Scientist: The target is LSm8, the U6 snRNA-associated Sm-like protein from amniotes, with this sequence: MTSALENYINRTVAVITSDGRMIVGTLKGFDQTINLILDESHERVFSSSQGVEQVVLGLYIVRGDNV

The starting binder is a nanobody: EVQLVESGGGVVQPGGSLRLSCAASGFTFSRNTMYWYRQAAGIERELIASITVGGIPYYVKSVKGRFTISRDNSENTMYLQMNSLRAEDTGLYYCAKPTAGIPGIILLSNGDMDYWGQGTLVTVSS

Backbone model:
Amino acid sequence: MTSALENYINRTVAVITSDGRMIVGTLKGFDQTINLILDESHERVFSSSQGVEQVVLGLYIVRGDNV
Amino acid sequence: EVQLVESGGGVVQPGGSLRLSCAASGFTFSRNTMYWYRQAAGIERELIASITVGGIPYYVKSVKGRFTISRDNSENTMYLQMNSLRAEDTGLYYCAKPTAGIPGIILLSNGDMDYWGQGTLVTVSS
Repeated sequence: MTSALENYINRTVAVITSDGRMIVGTLKGFDQTINLILDESHERVFSSSQGVEQVVLGLYIVRGDNV
Repeated sequence: EVQLVESGGGVVQPGGSLRLSCAASGFTFSRNTMYWYRQAAGIERELIASITVGGIPYYVKSVKGRFTISRDNSENTMYLQMNSLRAEDTGLYYCAKPTAGIPGIILLSNGDMDYWGQGTLVTVSS
């Protein structure tokens, strides 16, 4: 499991959280509980009136229990 | 042996619709995030859409709102419904997957896919 994450370091990924959020960023690190460190990140927010909107997050940590 | 076989391509007028299929075998389809790529003449393959294990889609900006990705795990098949087609959608369409994916993570970097189908040609011309 964690060895697969090593292959994705410095790759641009979209992370789907358990509450349905989509966080896009460059994977810079992770720990043994699969907390993810994303750089240059943003959240994609879906709106019927505006389509897809991006909310800039910058350096962002996605907790492992939310992946 | 992993096999991905695309079908459903053809010739269509601008504004038309096509539905592509990707029949999969040789792996546990329901546990894999699946991807659609396309390739126009003279350029690299580009990601256009993906669908997670749980059925959550991702689309690039150029196709969002016009294309719909879906999957039927009971038939080991992924689909791409393409509406409002434009001349710039012309190209060879591939389904693809990496060797191993992580549930909840979609790979967005070019060149992350390890397995590819042969492709199905979509031509949009007046």

How does it sit?

Colleague: Every structure and outcome here is a computed prediction, with no laboratory measurement behind it. Numbering runs sequentially along each chain, without an antibody scheme, and residues are the binder's unless assigned to the target.

The CDR3 loop lies along a target strand, with G104, I106 and L108 making backbone hydrogen bonds to target I16, A14 and T12. I102 and L107 rest against the target's helix, I105 meets target V13, and D112 forms a salt bridge with target R11. CDR2 and framework residue K64 add further contacts.

Scientist: Should I prioritize G104Y? That glycine pairs with the backbone of target I16.

Colleague: Yes, predicted binding rises greatly, and this becomes the best design so far. Tyrosine keeps the backbone bond and reaches target I34 and V67, while I105 gains contact with target Y8. The ring probably covers a hydrophobic patch that glycine leaves bare.

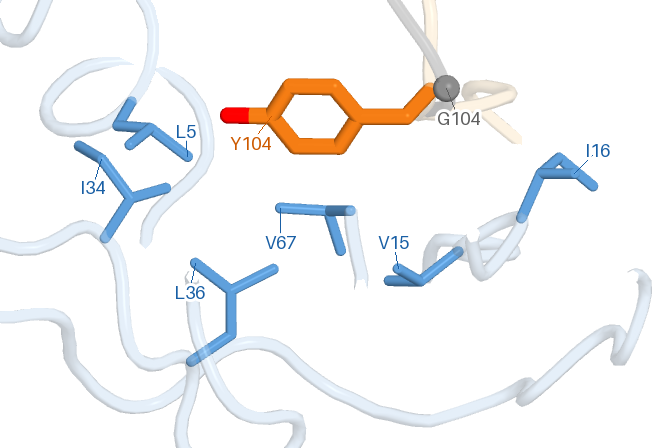
G104Y near target I16, I34 and V67, with the old side chain gray, the new one orange and target residues blue. The close-ups each come from a single predicted structure, whose polar contacts are dashed; the description keeps to bonds found in a majority of the models.

Scientist: What is the expected effect of Y59A with I102L? Y59, in CDR2, has a backbone hydrogen bond to target R44, and I102 lies against target A4, L5 and Y8.

Colleague: They are expected to diminish binding, so neither stays. A59 only grazes target R44, L102 retains just L5 on the target's helix, and I105 loses target Y8. Poorer coverage of the helix may matter, but either change could be responsible.

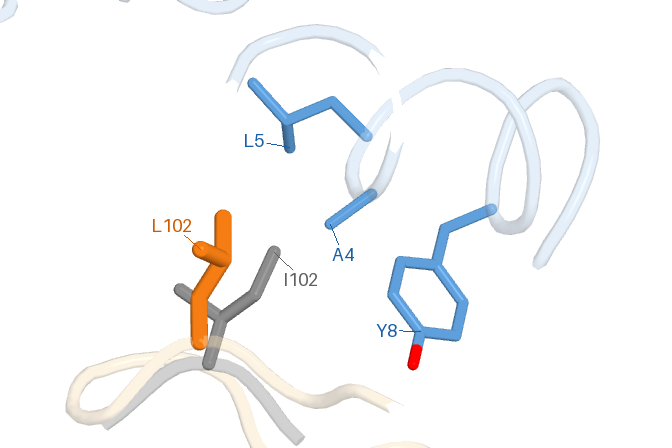
I102L beside target A4, L5 and Y8.

Scientist: Categorise P57V with D112G. P57, in CDR2, hardly reaches target M22, while D112 makes that salt bridge.

Colleague: Affinity-enhancing in the prediction, and both carry forward. The bridge goes and V57 remains peripheral, but L107 now meets target R11. S109 pairs with the backbone of target T12, and I102 replaces A100 in bonding to target Y8. Glycine may let the loop settle more closely, though its effect cannot be separated from valine's.

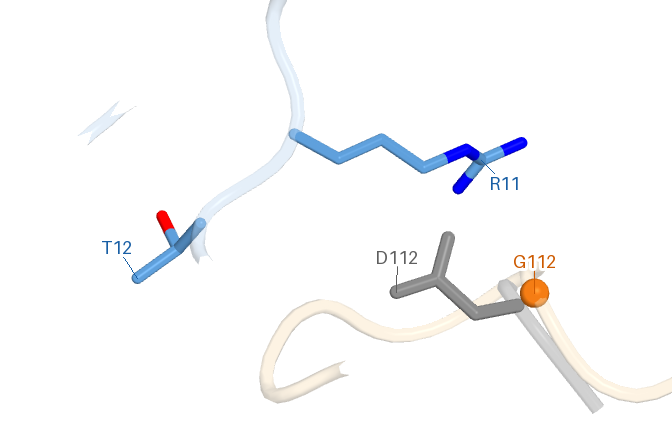
D112G with target R11 and T12.

Scientist: Is a mutant with G101Y and S109H worth prioritizing? G101 just brushes target Y8, and S109 has its new backbone bond to target T12.

Colleague: No, predicted binding falls. Y101 adds little contact, and H109 has no stable partner. Despite some gains elsewhere, I106 loses its packing against target A14 and N110 its bond to target R11. The two larger side chains may unsettle the loop, with the share of each unclear.

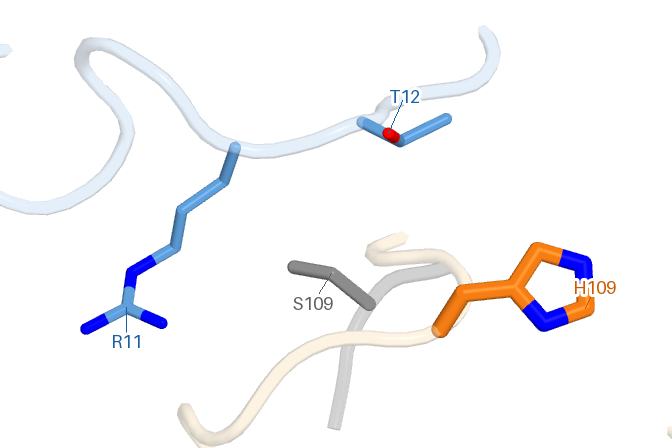
S109H near target R11 and T12.

Scientist: What should I expect from I102F with G112S? I102 touches target M1, A4, L5 and Y8, while G112 scarcely meets target R11.

Colleague: Weaker predicted binding. Phenylalanine still covers the helix but gives up target M1 and the backbone bond to target Y8. S112 stays marginal, and L107 loses target R11. The ring may fit less well, or serine may restrict a loop shape that glycine allows.

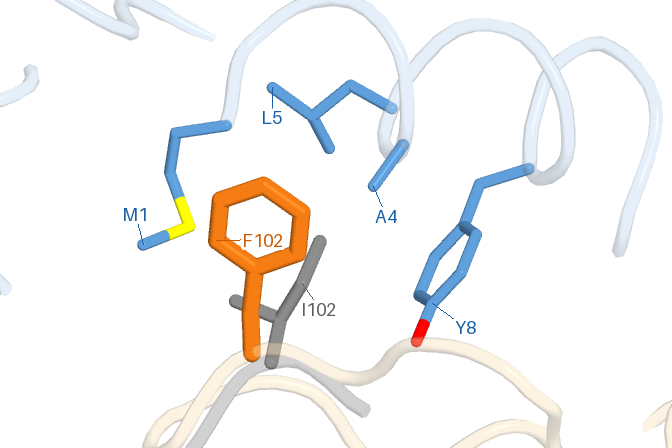
I102F alongside target M1, A4, L5 and Y8.

Scientist: How would you categorise Y104G? The tyrosine currently bonds to the backbone of target I16 and leans on target V67.

Colleague: Predicted to be affinity-reducing, so tyrosine stays. Glycine preserves the backbone bond but loses the packing, and I102 loses its bond to target Y8. This supports the idea that the side chain contributes something beyond strand pairing.

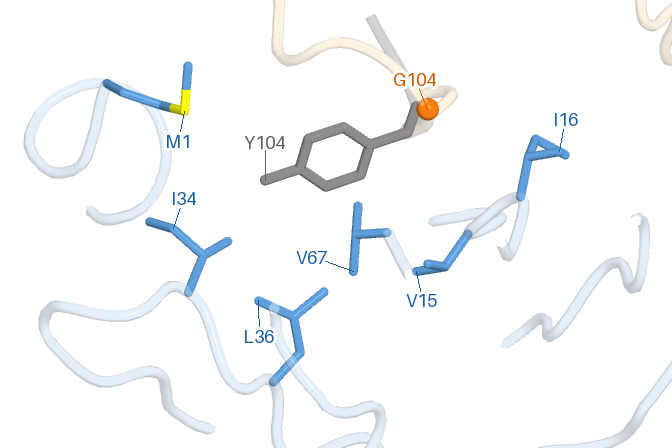
Y104G with target I16, I34 and V67.

Scientist: Should I prioritize G101Y with Y104L? G101 sits at the edge of target Y8, and Y104 contacts target I16 and V67.

Colleague: No, modelled binding falls sharply. Leucine keeps the backbone bond but lies against target I16 instead of V67. I106 also shifts its packing from target A14 to I16, and Y101 finds no lasting contact. Leucine may lack the ring's reach, although Y101 could share the blame.

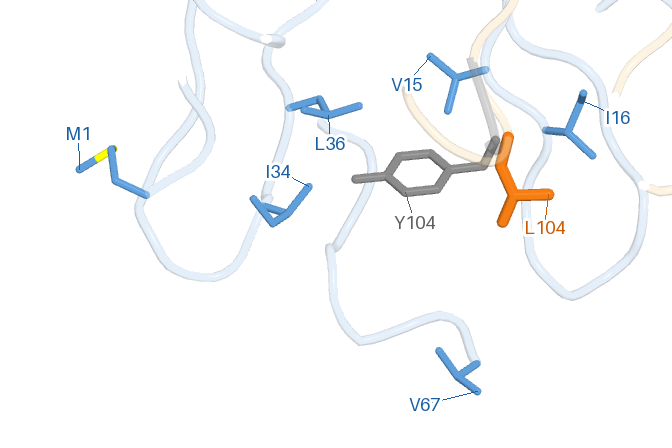
Y104L near target V15, I16 and V67.

Scientist: For my report, what is the expected effect of P98E with A100R? Both CDR3 residues skim target Y8, and A100 also skims target A4.

Colleague: They are expected to enhance binding, and both join the best design so far. E98 rests against target Y8 and hydrogen-bonds to it, R100 remains peripheral, and G111 loses a backbone bond to target R11. A carboxylate suits a tyrosine hydroxyl, which could explain the gain, but neither change is tested alone.

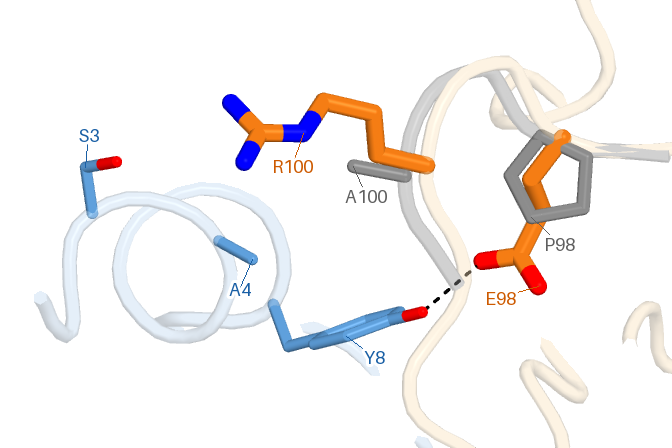
P98E and A100R beside target S3, A4 and Y8.

Scientist: Categorise L108M. The leucine pairs with the backbone of target T12 and covers target T12, V13, A14 and V24.

Colleague: Strongly affinity-reducing, as computed. Methionine keeps all those contacts, although S109 loses its backbone bond to target T12. The contacts hardly explain so large a drop. Perhaps branched leucine fits this surface more firmly than flexible methionine.

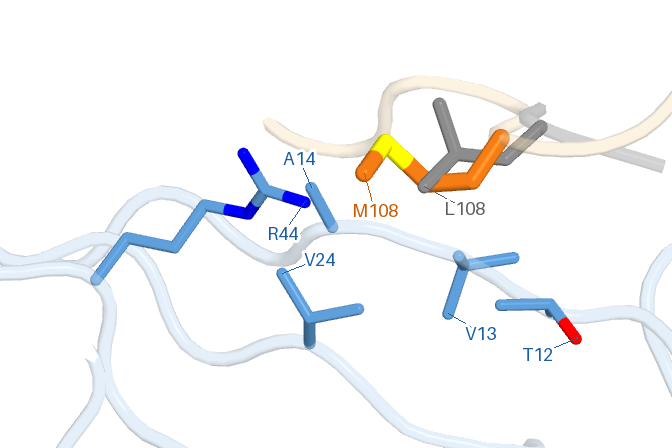
L108M against target T12, V13, A14 and V24.

Scientist: Should I put I105Y high on my list? The isoleucine touches target Y8 and V13.

Colleague: No, predicted binding is far weaker. The mutant cannot be placed reliably on the target, so its contacts are unknown. I105 sits where the target's helix meets its strand, and tyrosine is plausibly too bulky or polar for that space.

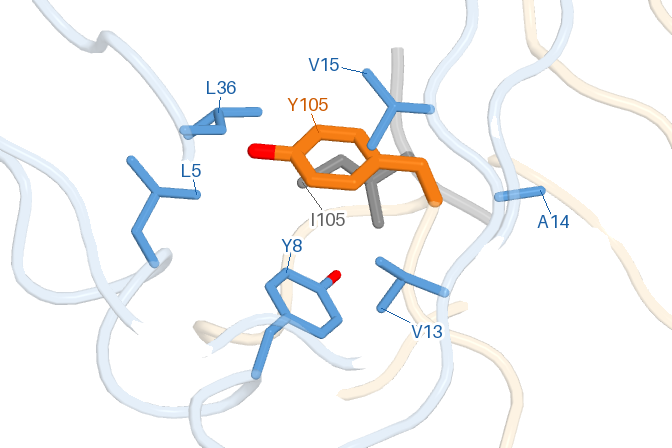
I105Y laid onto the earlier design's pose, with target L5, Y8, V13 and V15.

Scientist: What would Y104G with S109G do? Y104 contacts target I16 and V67, and S109 pairs with target T12.

Colleague: They are expected to diminish binding. G104 retains only the backbone bond, and G109 loses its pairing, though G111 regains a bond to target R11. Removing the tyrosine is already unfavorable alone, so any added cost of G109 is uncertain.

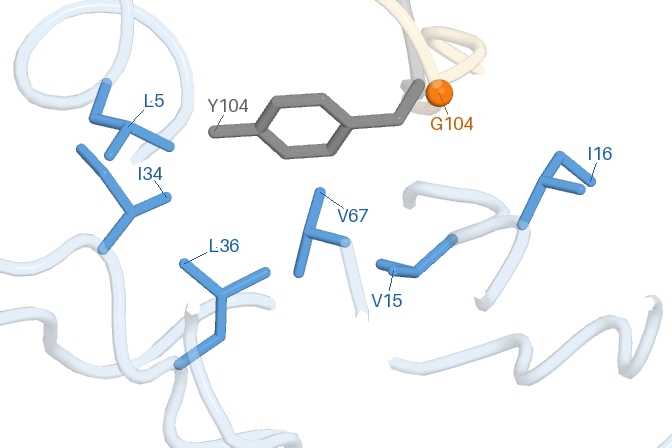
Y104G beside target L5, I16, I34 and V67.

Scientist: Which category fits R100F with G111W? R100 has only a glancing contact with target Y8, as G111 does with target R11.

Colleague: Affinity-reducing, by prediction. F100 stays marginal. W111 lies against target R11, but the backbone bonds from S109 to target T12 and from N110 to target R11 disappear. The added bulk may displace this stretch of loop, though neither change is isolated.

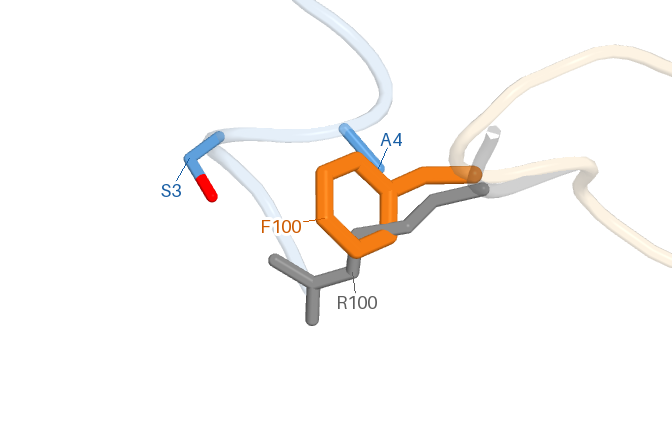
R100F near target S3 and A4.

Scientist: Does I105L deserve priority? It replaces the isoleucine lying against target Y8 and V13.

Colleague: Not particularly. Predicted binding is about the same, so isoleucine stays. Leucine keeps both contacts and adds target V15, while Y104 picks up target I34. The site seems to accept either aliphatic shape at this size, unlike the larger tyrosine.

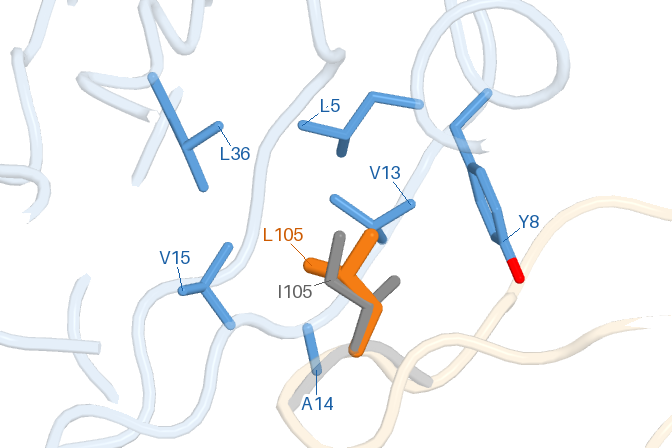
I105L among target Y8, V13 and V15.

Scientist: Briefly, what is the expected effect of G101I, at the glycine that brushes target Y8?

Colleague: Essentially no effect on binding is expected, and glycine is retained. Isoleucine also makes little contact with target Y8, though Y104 gains packing against target I16. This side chain probably lies too far outside the interface to help.

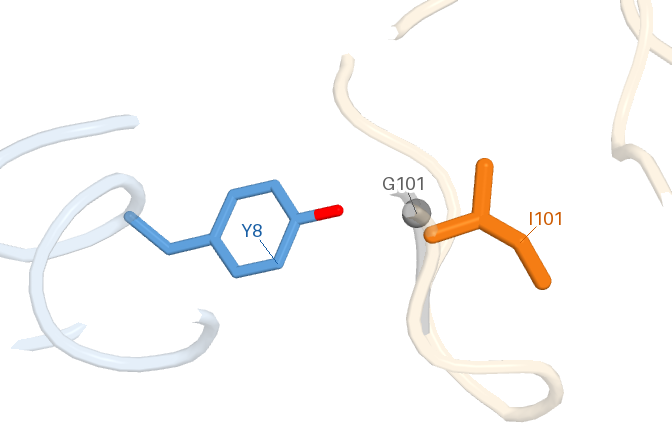
G101I next to target Y8.

Scientist: Categorise L108T, again at the leucine spanning target T12, V13, A14 and V24.

Colleague: Predicted to be affinity-reducing. Threonine adds a hydrogen bond to the backbone of target T12 but no longer reaches target V24. I106 loses packing against target A14, and S109 its backbone pairing. The extra polar bond apparently cannot replace leucine's hydrophobic fit.

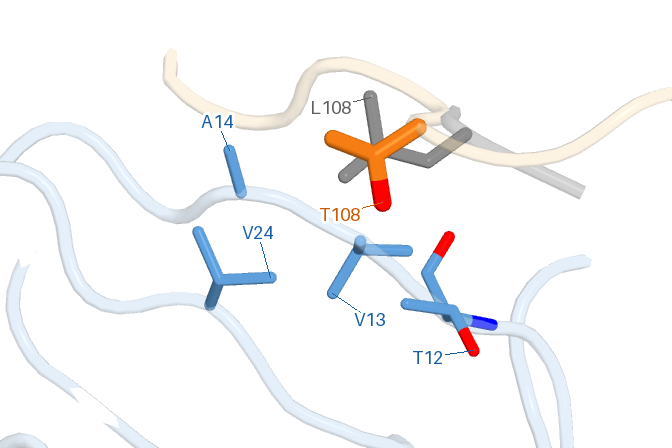
L108T with target T12, V13, A14 and V24.

Scientist: Should I prioritize Y104G with L107P? Y104 meets target I16 and V67, and L107 rests on target Y8 and R11.

Colleague: No, computed binding drops steeply. G104 loses target V67, P107 keeps only target Y8, and I106 and N110 also lose contacts. Proline lacks a backbone NH and suits strands poorly, so it may compound the cost of removing tyrosine.

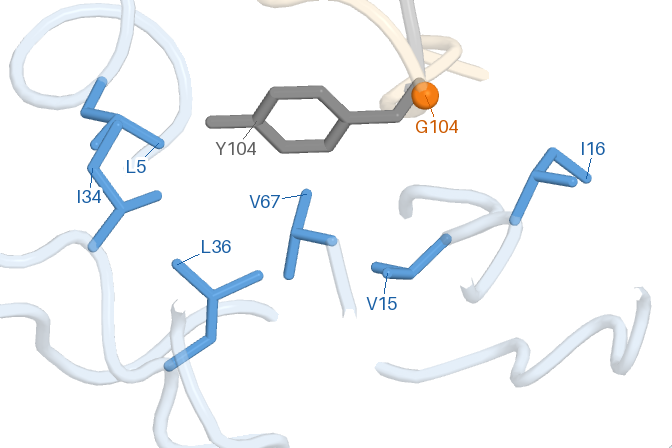
Y104G near target V15, I16, I34 and V67.

Scientist: What is the expected effect of L108G? The leucine still pairs with target T12 and reaches across to target V24.

Colleague: It is expected to diminish binding greatly. No dependable pose emerges, so I cannot describe new contacts. Glycine removes the side chain and frees the backbone, which probably costs this end of the strand its anchor.

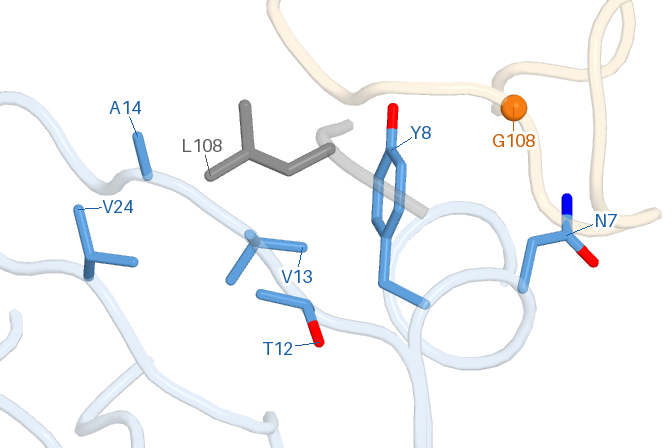
L108G laid onto the earlier design's pose, with target T12, V13, A14 and V24.

Scientist: Categorise S109Y. The serine makes a backbone hydrogen bond with target T12.

Colleague: Affinity-reducing in the model, so serine stays. Tyrosine finds no consistent target contact, and the binder adopts a different pose. As with the histidine mutant, a bulky residue here may be hard to reconcile with backbone pairing.

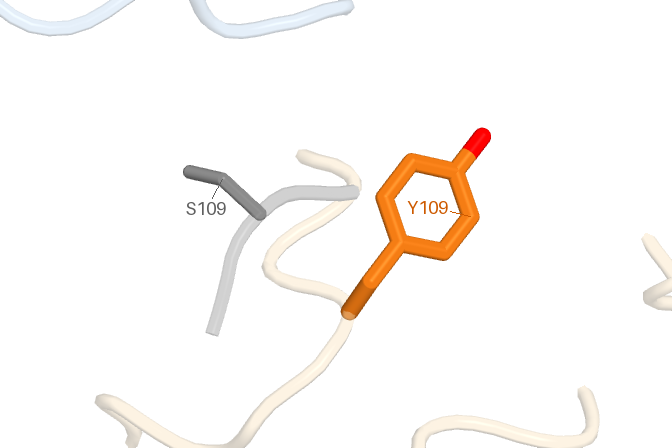
S109Y with the old binder laid onto the new pose and no target residue close enough to draw.

Scientist: Which design comes out best overall?

Colleague: The one carrying P57V, P98E, A100R, G104Y and D112G. It ranks far above the start, with a confidently predicted interface: EVQLVESGGGVVQPGGSLRLSCAASGFTFSRNTMYWYRQAAGIERELIASITVGGIVYYVKSVKGRFTISRDNSENTMYLQMNSLRAEDTGLYYCAKETRGIPYIILLSNGGMDYWGQGTLVTVSS

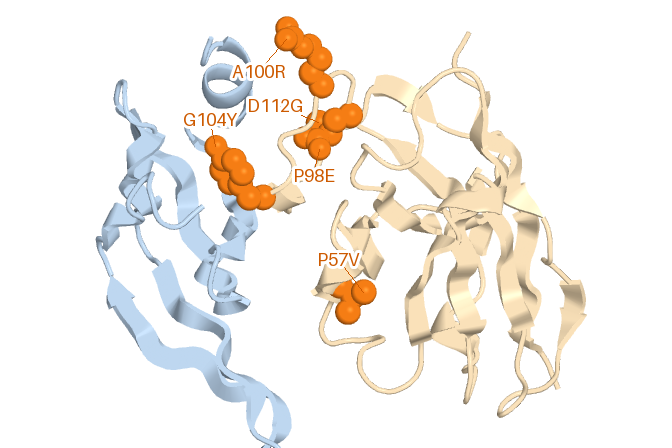
The whole final complex, with the target pale blue, the binder pale orange and side chains that differ from the start as orange spheres.

Scientist: So what does this target want from a binder?

Colleague: The predictions favor a CDR3 that pairs its backbone with target T12, A14 and I16 and covers the neighboring hydrophobic surface. They prefer tyrosine at 104, reaching toward target V67, isoleucine or leucine at 105, and specifically leucine at 108, where even methionine fares badly. I102 and L107 cover the target's helix, and a small serine at 109 suits the end of the pairing.

They also favor E98 with R100, the glutamate engaging target Y8, and G112 with V57, even at the price of a salt bridge. Those preferences, like the ones at 102 and 107, rest on paired changes. The predictions argue against stripping the side chain from 104 or 108 and against tyrosine at 105 or 109. Less certainly, they discourage proline within the paired strand and added bulk at 111.